# An antibody Fv on the loops of a bacterial cupin

The surface we are looking at is made almost entirely of loops. It belongs to a bacterial cupin type-2 domain-containing protein, and it mixes prolines, valines and other nonpolar residues with polar and charged ones. Our binder is an antibody Fv that covers this patch with both of its chains. Every structure and every verdict on binding here comes from prediction, and none has been measured.

Here is the target: MRGDREEAQAFEWGGIKWLMGKALDGGAAQTFGVVFIATGCKNPRHYHPNCEELLYVLSGTCEHSLGEETFQLGPGDLIRVPQGALHNAVNTGWEPLRAVISFSSGDRQTVFVE

And here is the starting Fv: VH: QVQLQESGPGLVKPSETLSLTCTVSGFSINTGWWHWVRQAPGKGLEWLGVIYYDESTNYNTPFTSRLTISVDTSKNQFSLKLSSVTAADTAVYYCAREDPEEGQHWGQGTLVTVSS VL: EIVLTQSPDFQSVTPKEKVTITCRASQSVDIILHWYQQKPDQSPKLLIKHAKKLESGIPSRFSGSGSGTDFTLTINSLEAEDAATYYCQQNYNGIYTFGQGTKLEIK

The predicted pose of the binder on its target:
Amino acid sequence: MRGDREEAQAFEWGGIKWLMGKALDGGAAQTFGVVFIATGCKNPRHYHPNCEELLYVLSGTCEHSLGEETFQLGPGDLIRVPQGALHNAVNTGWEPLRAVISFSSGDRQTVFVE
Amino acid sequence: QVQLQESGPGLVKPSETLSLTCTVSGFSINTGWWHWVRQAPGKGLEWLGVIYYDESTNYNTPFTSRLTISVDTSKNQFSLKLSSVTAADTAVYYCAREDPEEGQHWGQGTLVTVSS
Amino acid sequence: EIVLTQSPDFQSVTPKEKVTITCRASQSVDIILHWYQQKPDQSPKLLIKHAKKLESGIPSRFSGSGSGTDFTLTINSLEAEDAATYYCQQNYNGIYTFGQGTKLEIK
């Protein structure tokens, strides 16, 4: 099992492969991974009370919410989610959304509101 | 069973630093988000700040220059320091635990009076 | 800063009546608004989180509604033990603020 190099979370809407964070390295000051959202799916609305997030689209397209606003993102686009801001992403394309996600804490906290 | 207990001096002189400690039992301090909230006599609740176990903090805006919240994991405690106090800082001070899945736990509160 | 304004500040109520308390935010907080009950000489207790989600152990006569800037806490059939002060609270931008409180007393 390669759990120490591939810590993954699976969800009904897709998943996240964690590449760095305190769960992998107790000294980590950042959390870093790749999120996947299946076609026709979205992750639940949520926020991170202790950190900000950067999301950089690798492939696919999405409608990314930030509070009450929404933004269309495609490959090469980046969105910054301020600490505590409510957000999610809806896959609006015909292929899986893949995006890099980076967090300003090694121990990102998450509150789901949906 | 989770219990939170505030402790510290009940009387503080103006211009000095108010120091309180919250002792946590039943949970590790590494498993929640730790708040200080106060309530002046006869007044409403006022949030002071929170510390996460990565030791990052958010402070209510009026307190950013005077407030320090810290964690002592070896004692399973977190603390409040509020500098340069005045009579306006007289209040009941609560510590509280927030967890997104396990809800909230509050201490019983401790009155701190700022008086000469 | 997001300011929460509750209405009314005080209400004297009769048991079995329906009670409505409102909370208005100075800007949208989406559904990141919560309701607390505080009885005299007690610490606050969370009743409802995220506008309408009832906390475990809270009686079903309590309910919440609203989003954006306007929120309502409803007590559908008031009981004597519901005499307390009620607060709304938001943390939309990571900074927590409380409303000024609504005191309910039994008539």

Residues are numbered sequentially along each chain, not by an antibody scheme. At the start, the heavy chain lies over target P49, N50 and the region from S105 to V111. The light chain meets target R45, Y47, G67, E68, L86 and V113. Each variant is made from, and compared with, the best design so far, which we call the working design.

## The light chain around target Y47 and L86

We begin in CDR-L1 with light-chain I32L, which is computed to be favorable. Isoleucine rests against target Y47 and L86, and leucine does the same. What changes is in CDR-L3, where light-chain N93 gains a backbone-to-backbone hydrogen bond with target G84. Moving the side chain's branch point outward may let the neighboring loop settle while the nonpolar patch stays covered. This variant becomes the working design.

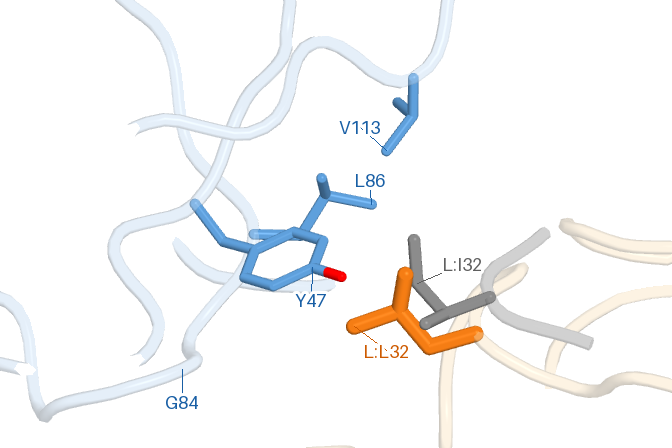
Light-chain I32L, with the old side chain in gray, the new one in orange, and target Y47, G84, L86 and V113 in blue. Dashes in these pictures mark polar contacts in a single prediction; a bond that most other predictions lack is treated as absent in the text.

Over in CDR-L3, light-chain N91R is computed to be unfavorable. Asparagine makes a hydrogen bond to target Y47, whereas arginine only grazes that residue. Heavy-chain N58 picks up a hydrogen bond to target Q83, evidently without making up the difference. A short polar group probably fits beside the tyrosine better than a long charged one, and the asparagine stays.

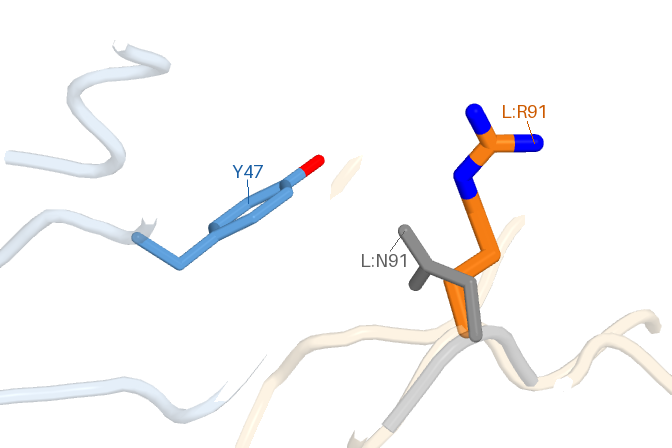
Light-chain N91R beside target Y47.

Back in CDR-L1, the computed effect of light-chain D30T is neutral. Aspartate forms a salt bridge with target R45 and touches L86, but it also sits near the negative charge of target E68. Threonine gives up the attraction along with the repulsion, and lies against target G67, E68 and L86. The gains and losses plausibly cancel, and we keep the aspartate.

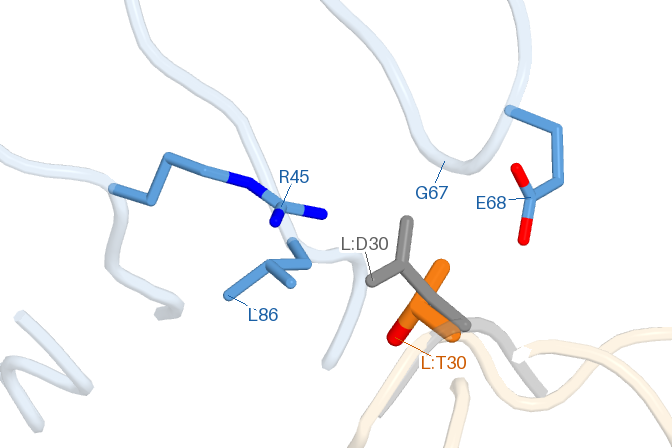
Light-chain D30T among target R45, G67, E68 and L86.

## Over target P49, N50 and Q83

Now we cross to CDR-H2, where heavy-chain Y52E is computed to be strongly unfavorable. Tyrosine lies on target P49 and N50 and hydrogen-bonds to the P49 backbone. With glutamate, the prediction cannot place the binder reliably, so we have no new contacts to read. Presumably a flexible, charged side chain is a poor substitute for a ring resting on a proline. The edit is dropped.

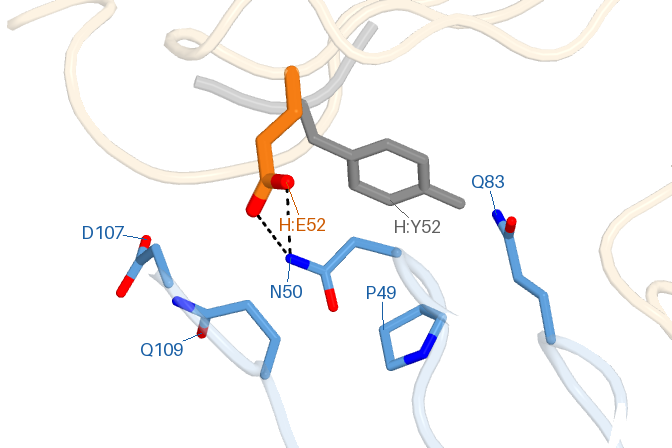
Heavy-chain Y52E, shown with target P49, N50, Q83, D107 and Q109.

What about leucine at the same spot? Heavy-chain Y52L is computed to be unfavorable. Leucine still covers target P49 and N50, but it has no hydroxyl to offer the backbone. Other changes look helpful, including a hydrogen bond from heavy-chain W33 to target Q109, yet they do not compensate. Taken together, the two substitutions suggest that this site uses both the nonpolar face and the hydroxyl of tyrosine, which we retain.

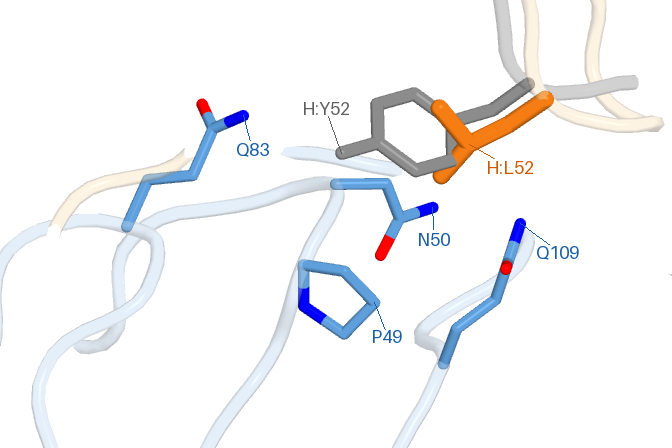
Heavy-chain Y52L with target P49, N50, Q83 and Q109.

Light-chain G94Y, in CDR-L3, is computed to be unfavorable. Glycine just brushes target Q83 and G84. Tyrosine makes fuller contact with Q83, and heavy-chain N58 gains a hydrogen bond to that same target residue, but the backbone bond between light-chain N93 and target G84 disappears. The loop may need glycine's small size or flexibility to hold that bond, so added contact can come at a price. Glycine remains.

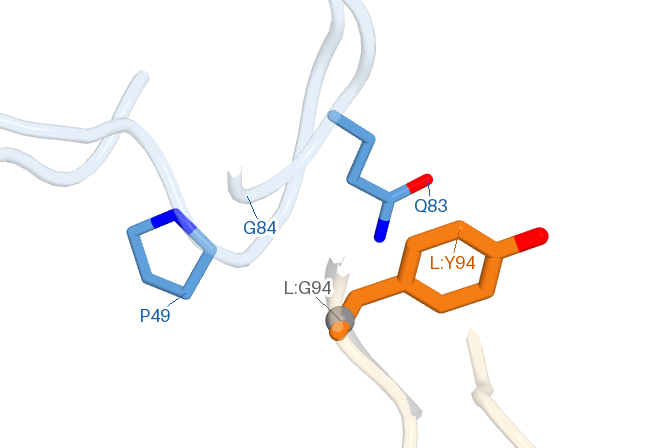
Light-chain G94Y near target P49, Q83 and G84.

## CDR-H2 along target N50, S105 and D107

Heavy-chain Y53S is an edit computed to be favorable. The tyrosine leans against target D107, while serine forms a hydrogen bond with it. A carboxylate generally gains more from a well-placed hydroxyl than from a nearby ring, and that is a likely explanation here. Notice how two adjacent tyrosines in one loop can play quite different roles. The serine joins light-chain L32 in the working design.

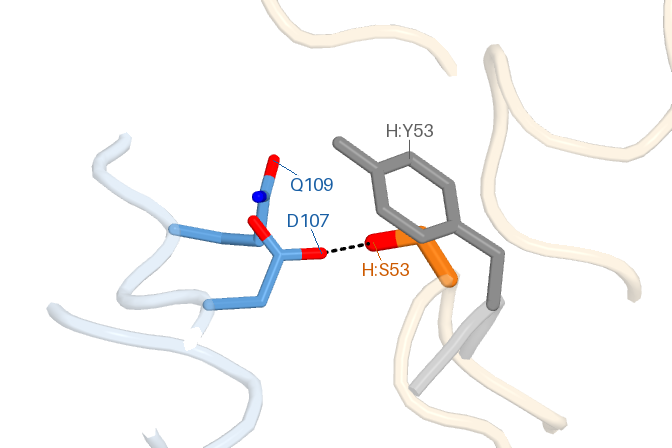
Heavy-chain Y53S next to target D107 and Q109.

A little further along, heavy-chain S56D is computed to be unfavorable. Serine and aspartate alike only skim target N50. The variant even adds contacts, from heavy-chain S53 to target Q109 and from heavy-chain P100 to target V111, so the contacts do not explain the result. One possibility is that another negative charge strains a loop already carrying heavy-chain D54 and E55. We stay with serine.

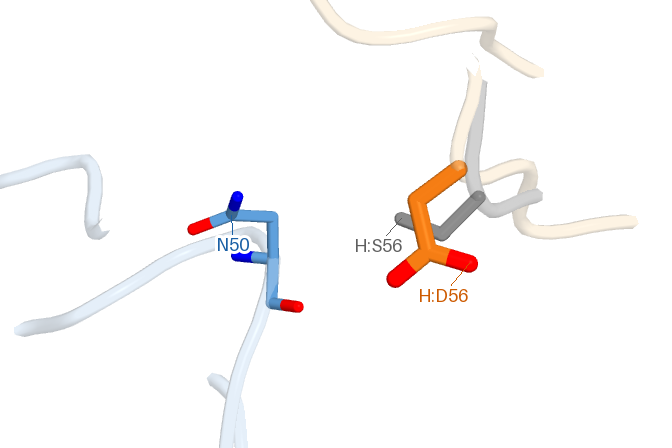
Heavy-chain S56D and target N50.

Within that acidic pair, heavy-chain D54T is computed to be unfavorable. Aspartate hydrogen-bonds to target N50 and S105, and threonine finds no lasting partner. The bonds from heavy-chain S53 to target D107 and from light-chain N93 to target G84 go too. Heavy-chain E55 gains a salt bridge with target K22 but comes close to the like charge of target D107. Such scattered changes suggest that the binder shifts without its aspartate, and the edit is not kept.

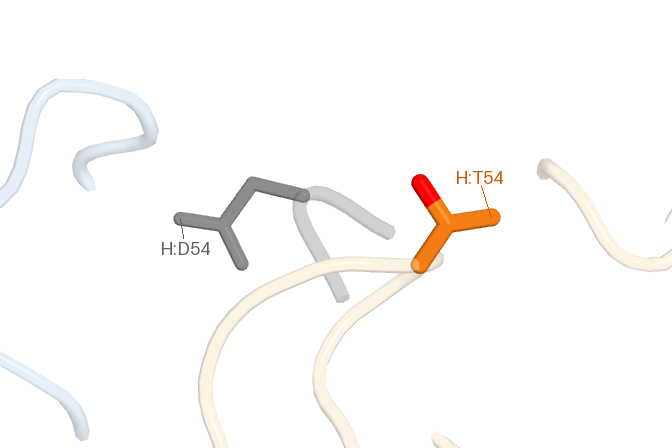
Heavy-chain D54T, with the old binder laid onto the new pose.

## The light chain at target V113, G67 and the P82 loop

Returning to CDR-L1, we find that light-chain I31V is computed to be neutral. Isoleucine and valine each sit against target V113. Both are branched and nonpolar, and the extra carbon of isoleucine seems to add little. The working design is unchanged.

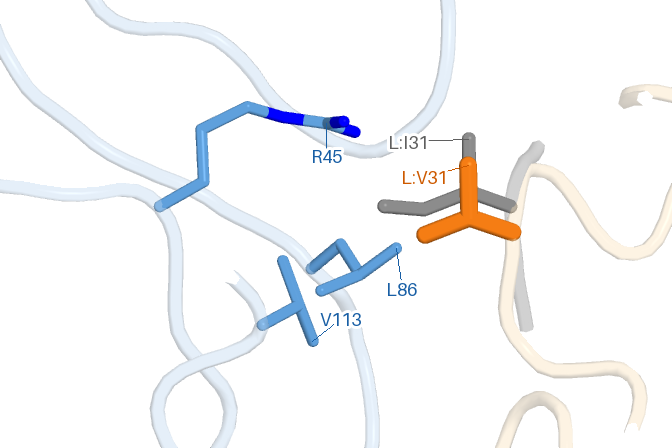
Light-chain I31V with target R45, L86 and V113.

For light-chain Y92V, in CDR-L3, the computed result is also neutral. Tyrosine rests on target G67, whereas valine makes only a glancing approach to target G84. Losing a whole ring at no clear cost suggests that this contact carries little weight. With nothing gained, we keep the tyrosine.

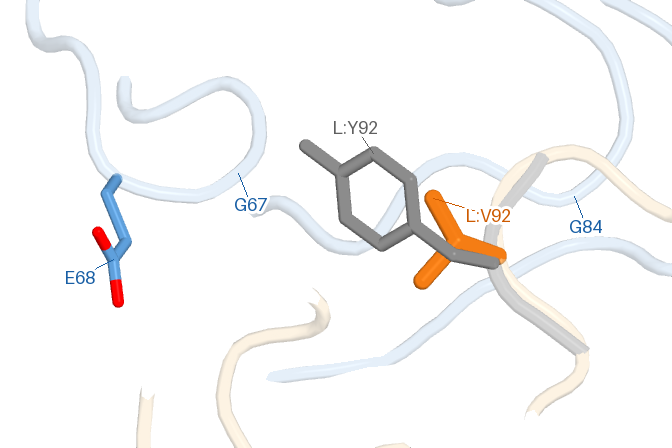
Light-chain Y92V near target G67, E68 and G84.

Next door, light-chain N93L is computed to be favorable. The backbone hydrogen bond to target G84 persists, and leucine adds contact with target P82 and A85. Elsewhere, heavy-chain P100 reaches target V111, light-chain Y92 reaches target A85, and light-chain D30 meets target G67 and is no longer close to target E68. A nonpolar side chain looks a better match than an amide for proline and alanine, though those wider adjustments may contribute too. Leucine is carried forward.

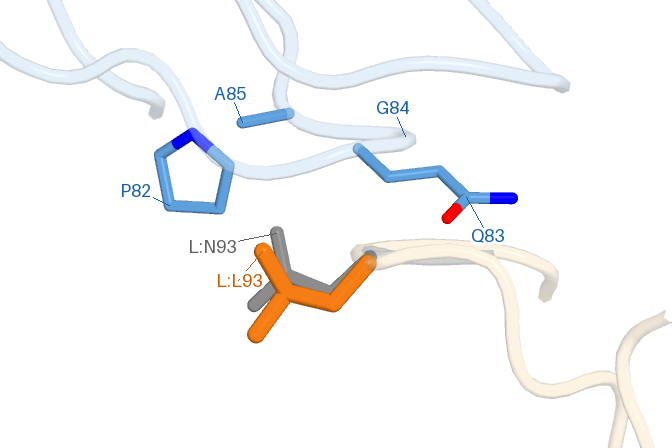
Light-chain N93L against target P82, Q83, G84 and A85.

## Hydrogen-bonding sites at target N50, S105 and G84

In CDR-H2 again, heavy-chain D54S is computed to be unfavorable. Serine holds no steady contact with the target, so the hydrogen bonds to target N50 and S105 are lost. Light-chain D30 also leaves target G67. Neither threonine nor serine replaces this aspartate, which suggests that the site depends on the reach and acceptor oxygens of a carboxylate. The aspartate stays.

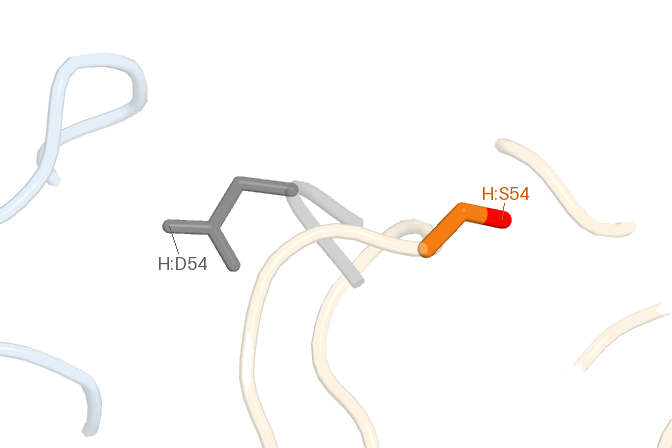
Heavy-chain D54S, with the old binder superimposed on the new pose.

Now take the side chain off the CDR-L3 leucine. Light-chain L93G is computed to be neutral. Contact with target P82 and A85 goes, while the backbone bond to target G84 survives. This should temper our reading of the leucine: if its nonpolar contact were the whole benefit, glycine ought to do worse. The earlier gain may owe as much to removing asparagine. Leucine remains in the working design.

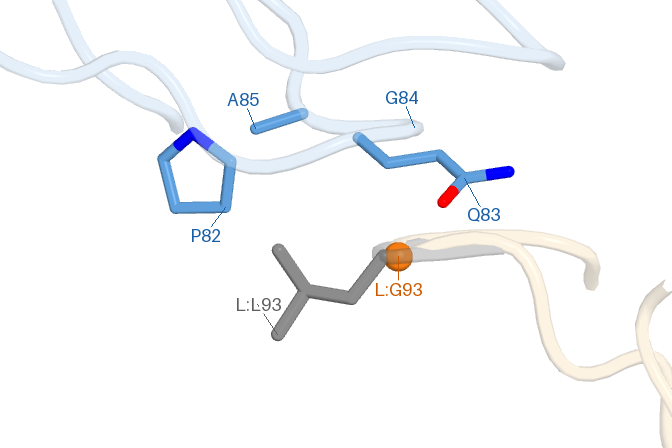
Light-chain L93G beside target P82, Q83, G84 and A85.

Going larger, with light-chain L93F, is likewise computed to be neutral. Phenylalanine covers target P82 and A85 as leucine does and keeps the backbone bond to G84. Its neighbor, light-chain Y92, trades target G67 for L86. The position appears tolerant of size, with the backbone bond as the common feature, and we keep leucine.

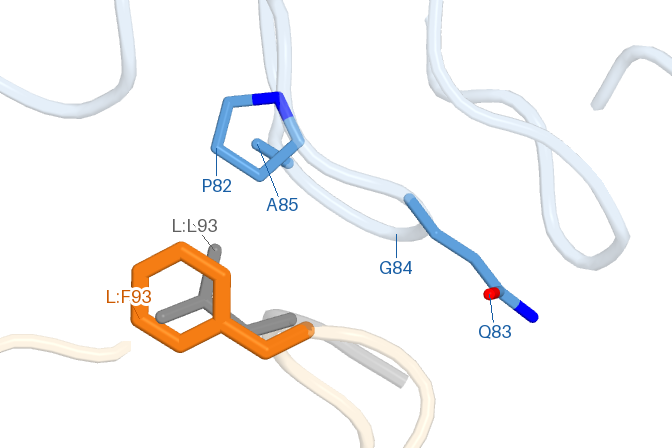
Light-chain L93F alongside target P82, Q83, G84 and A85.

One residue back, light-chain Y92E is computed to make no clear difference. Tyrosine by now touches target G67 and A85, and glutamate makes no stable contact. Light-chain D30 loses target G67 and is again near E68, while heavy-chain P100 loses target V111. Together with the valine result, this suggests that the interface relies little on this ring. The edit is not adopted.

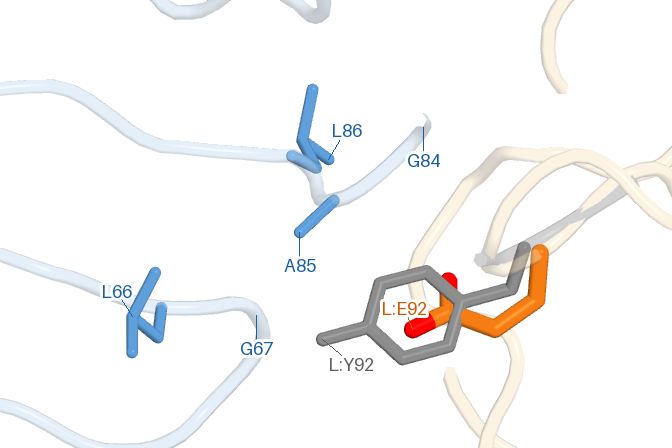
Light-chain Y92E with target L66, G67, G84, A85 and L86.

## CDR-H3 and CDR-H1

In CDR-H3, heavy-chain Q104D is computed to be neutral. Neither glutamine nor aspartate engages the target in any sustained way, which probably explains why the added charge matters so little. The working design keeps glutamine.

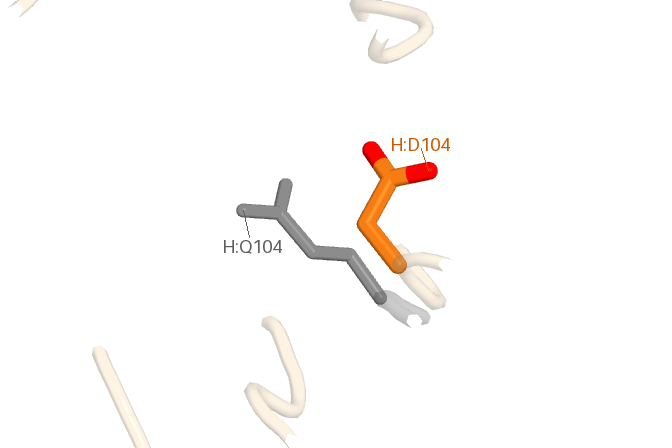
A close view of heavy-chain Q104D.

In CDR-H1, heavy-chain W33Q is computed to be unfavorable. Tryptophan spans target P49, Q109 and V111, and glutamine retains only P49. Target Q109 picks up hydrogen bonds from heavy-chain S53 and the backbone of heavy-chain G32, but these apparently cannot replace a broad ring bridging separate target loops. Tryptophan stays.

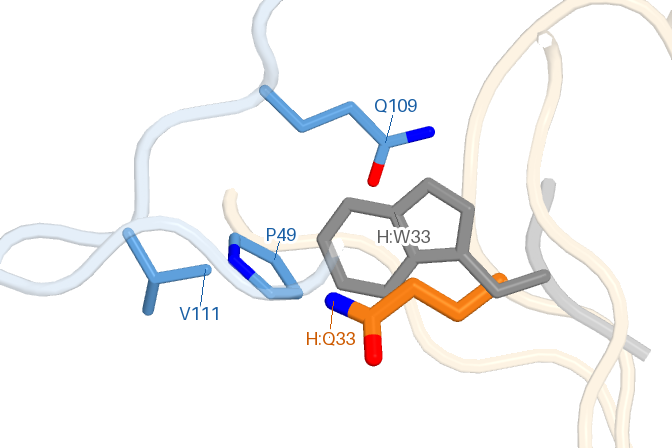
Heavy-chain W33Q over target P49, Q109 and V111.

## The interface as a whole

The best design of the series carries light-chain I32L, heavy-chain Y53S and light-chain N93L. It is computed to be far more favorable than the start, although its interface is predicted with only moderate confidence.

Here is its sequence: VH: QVQLQESGPGLVKPSETLSLTCTVSGFSINTGWWHWVRQAPGKGLEWLGVIYSDESTNYNTPFTSRLTISVDTSKNQFSLKLSSVTAADTAVYYCAREDPEEGQHWGQGTLVTVSS VL: EIVLTQSPDFQSVTPKEKVTITCRASQSVDILLHWYQQKPDQSPKLLIKHAKKLESGIPSRFSGSGSGTDFTLTINSLEAEDAATYYCQQNYLGIYTFGQGTKLEIK

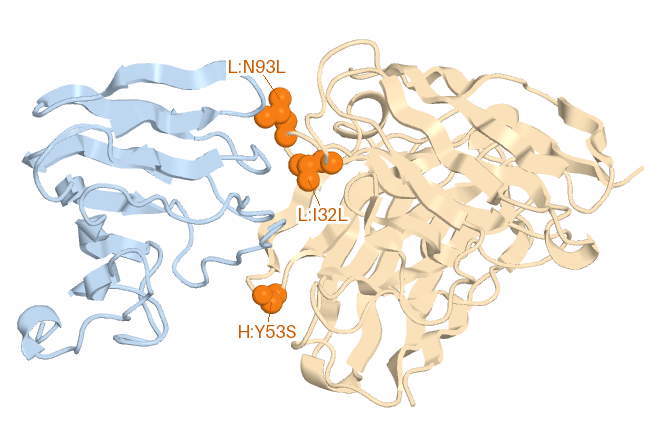
The whole final complex, with the target in pale blue, the binder in pale orange, and side chains that differ from the start as orange spheres.

So what does this target want from a binder? On the heavy chain, the predictions favor a broad aromatic at position 33 across target P49, Q109 and V111, and a tyrosine at 52 that both covers target P49 and bonds to its backbone. Beside these, they favor a small hydroxyl at heavy-chain 53 for target D107 and an aspartate at heavy-chain 54 for target N50 and S105.

On the light chain, they favor leucine at 32 against target Y47 and L86, asparagine at 91 bonding to target Y47, and a CDR-L3 backbone that can pair with target G84. Light-chain 93 does better as leucine than as asparagine, with glycine and phenylalanine about as good as leucine. Light-chain 30, 31 and 92 and heavy-chain 104 tolerate the substitutions tried.

The predictions argue against a long charged residue at light-chain 91, a bulky ring in place of light-chain G94, and an extra acid at heavy-chain 56. They also disfavor trading heavy-chain W33 or D54 for the neutral polar residues tried and, most of all, putting glutamate where heavy-chain Y52 meets the target's proline.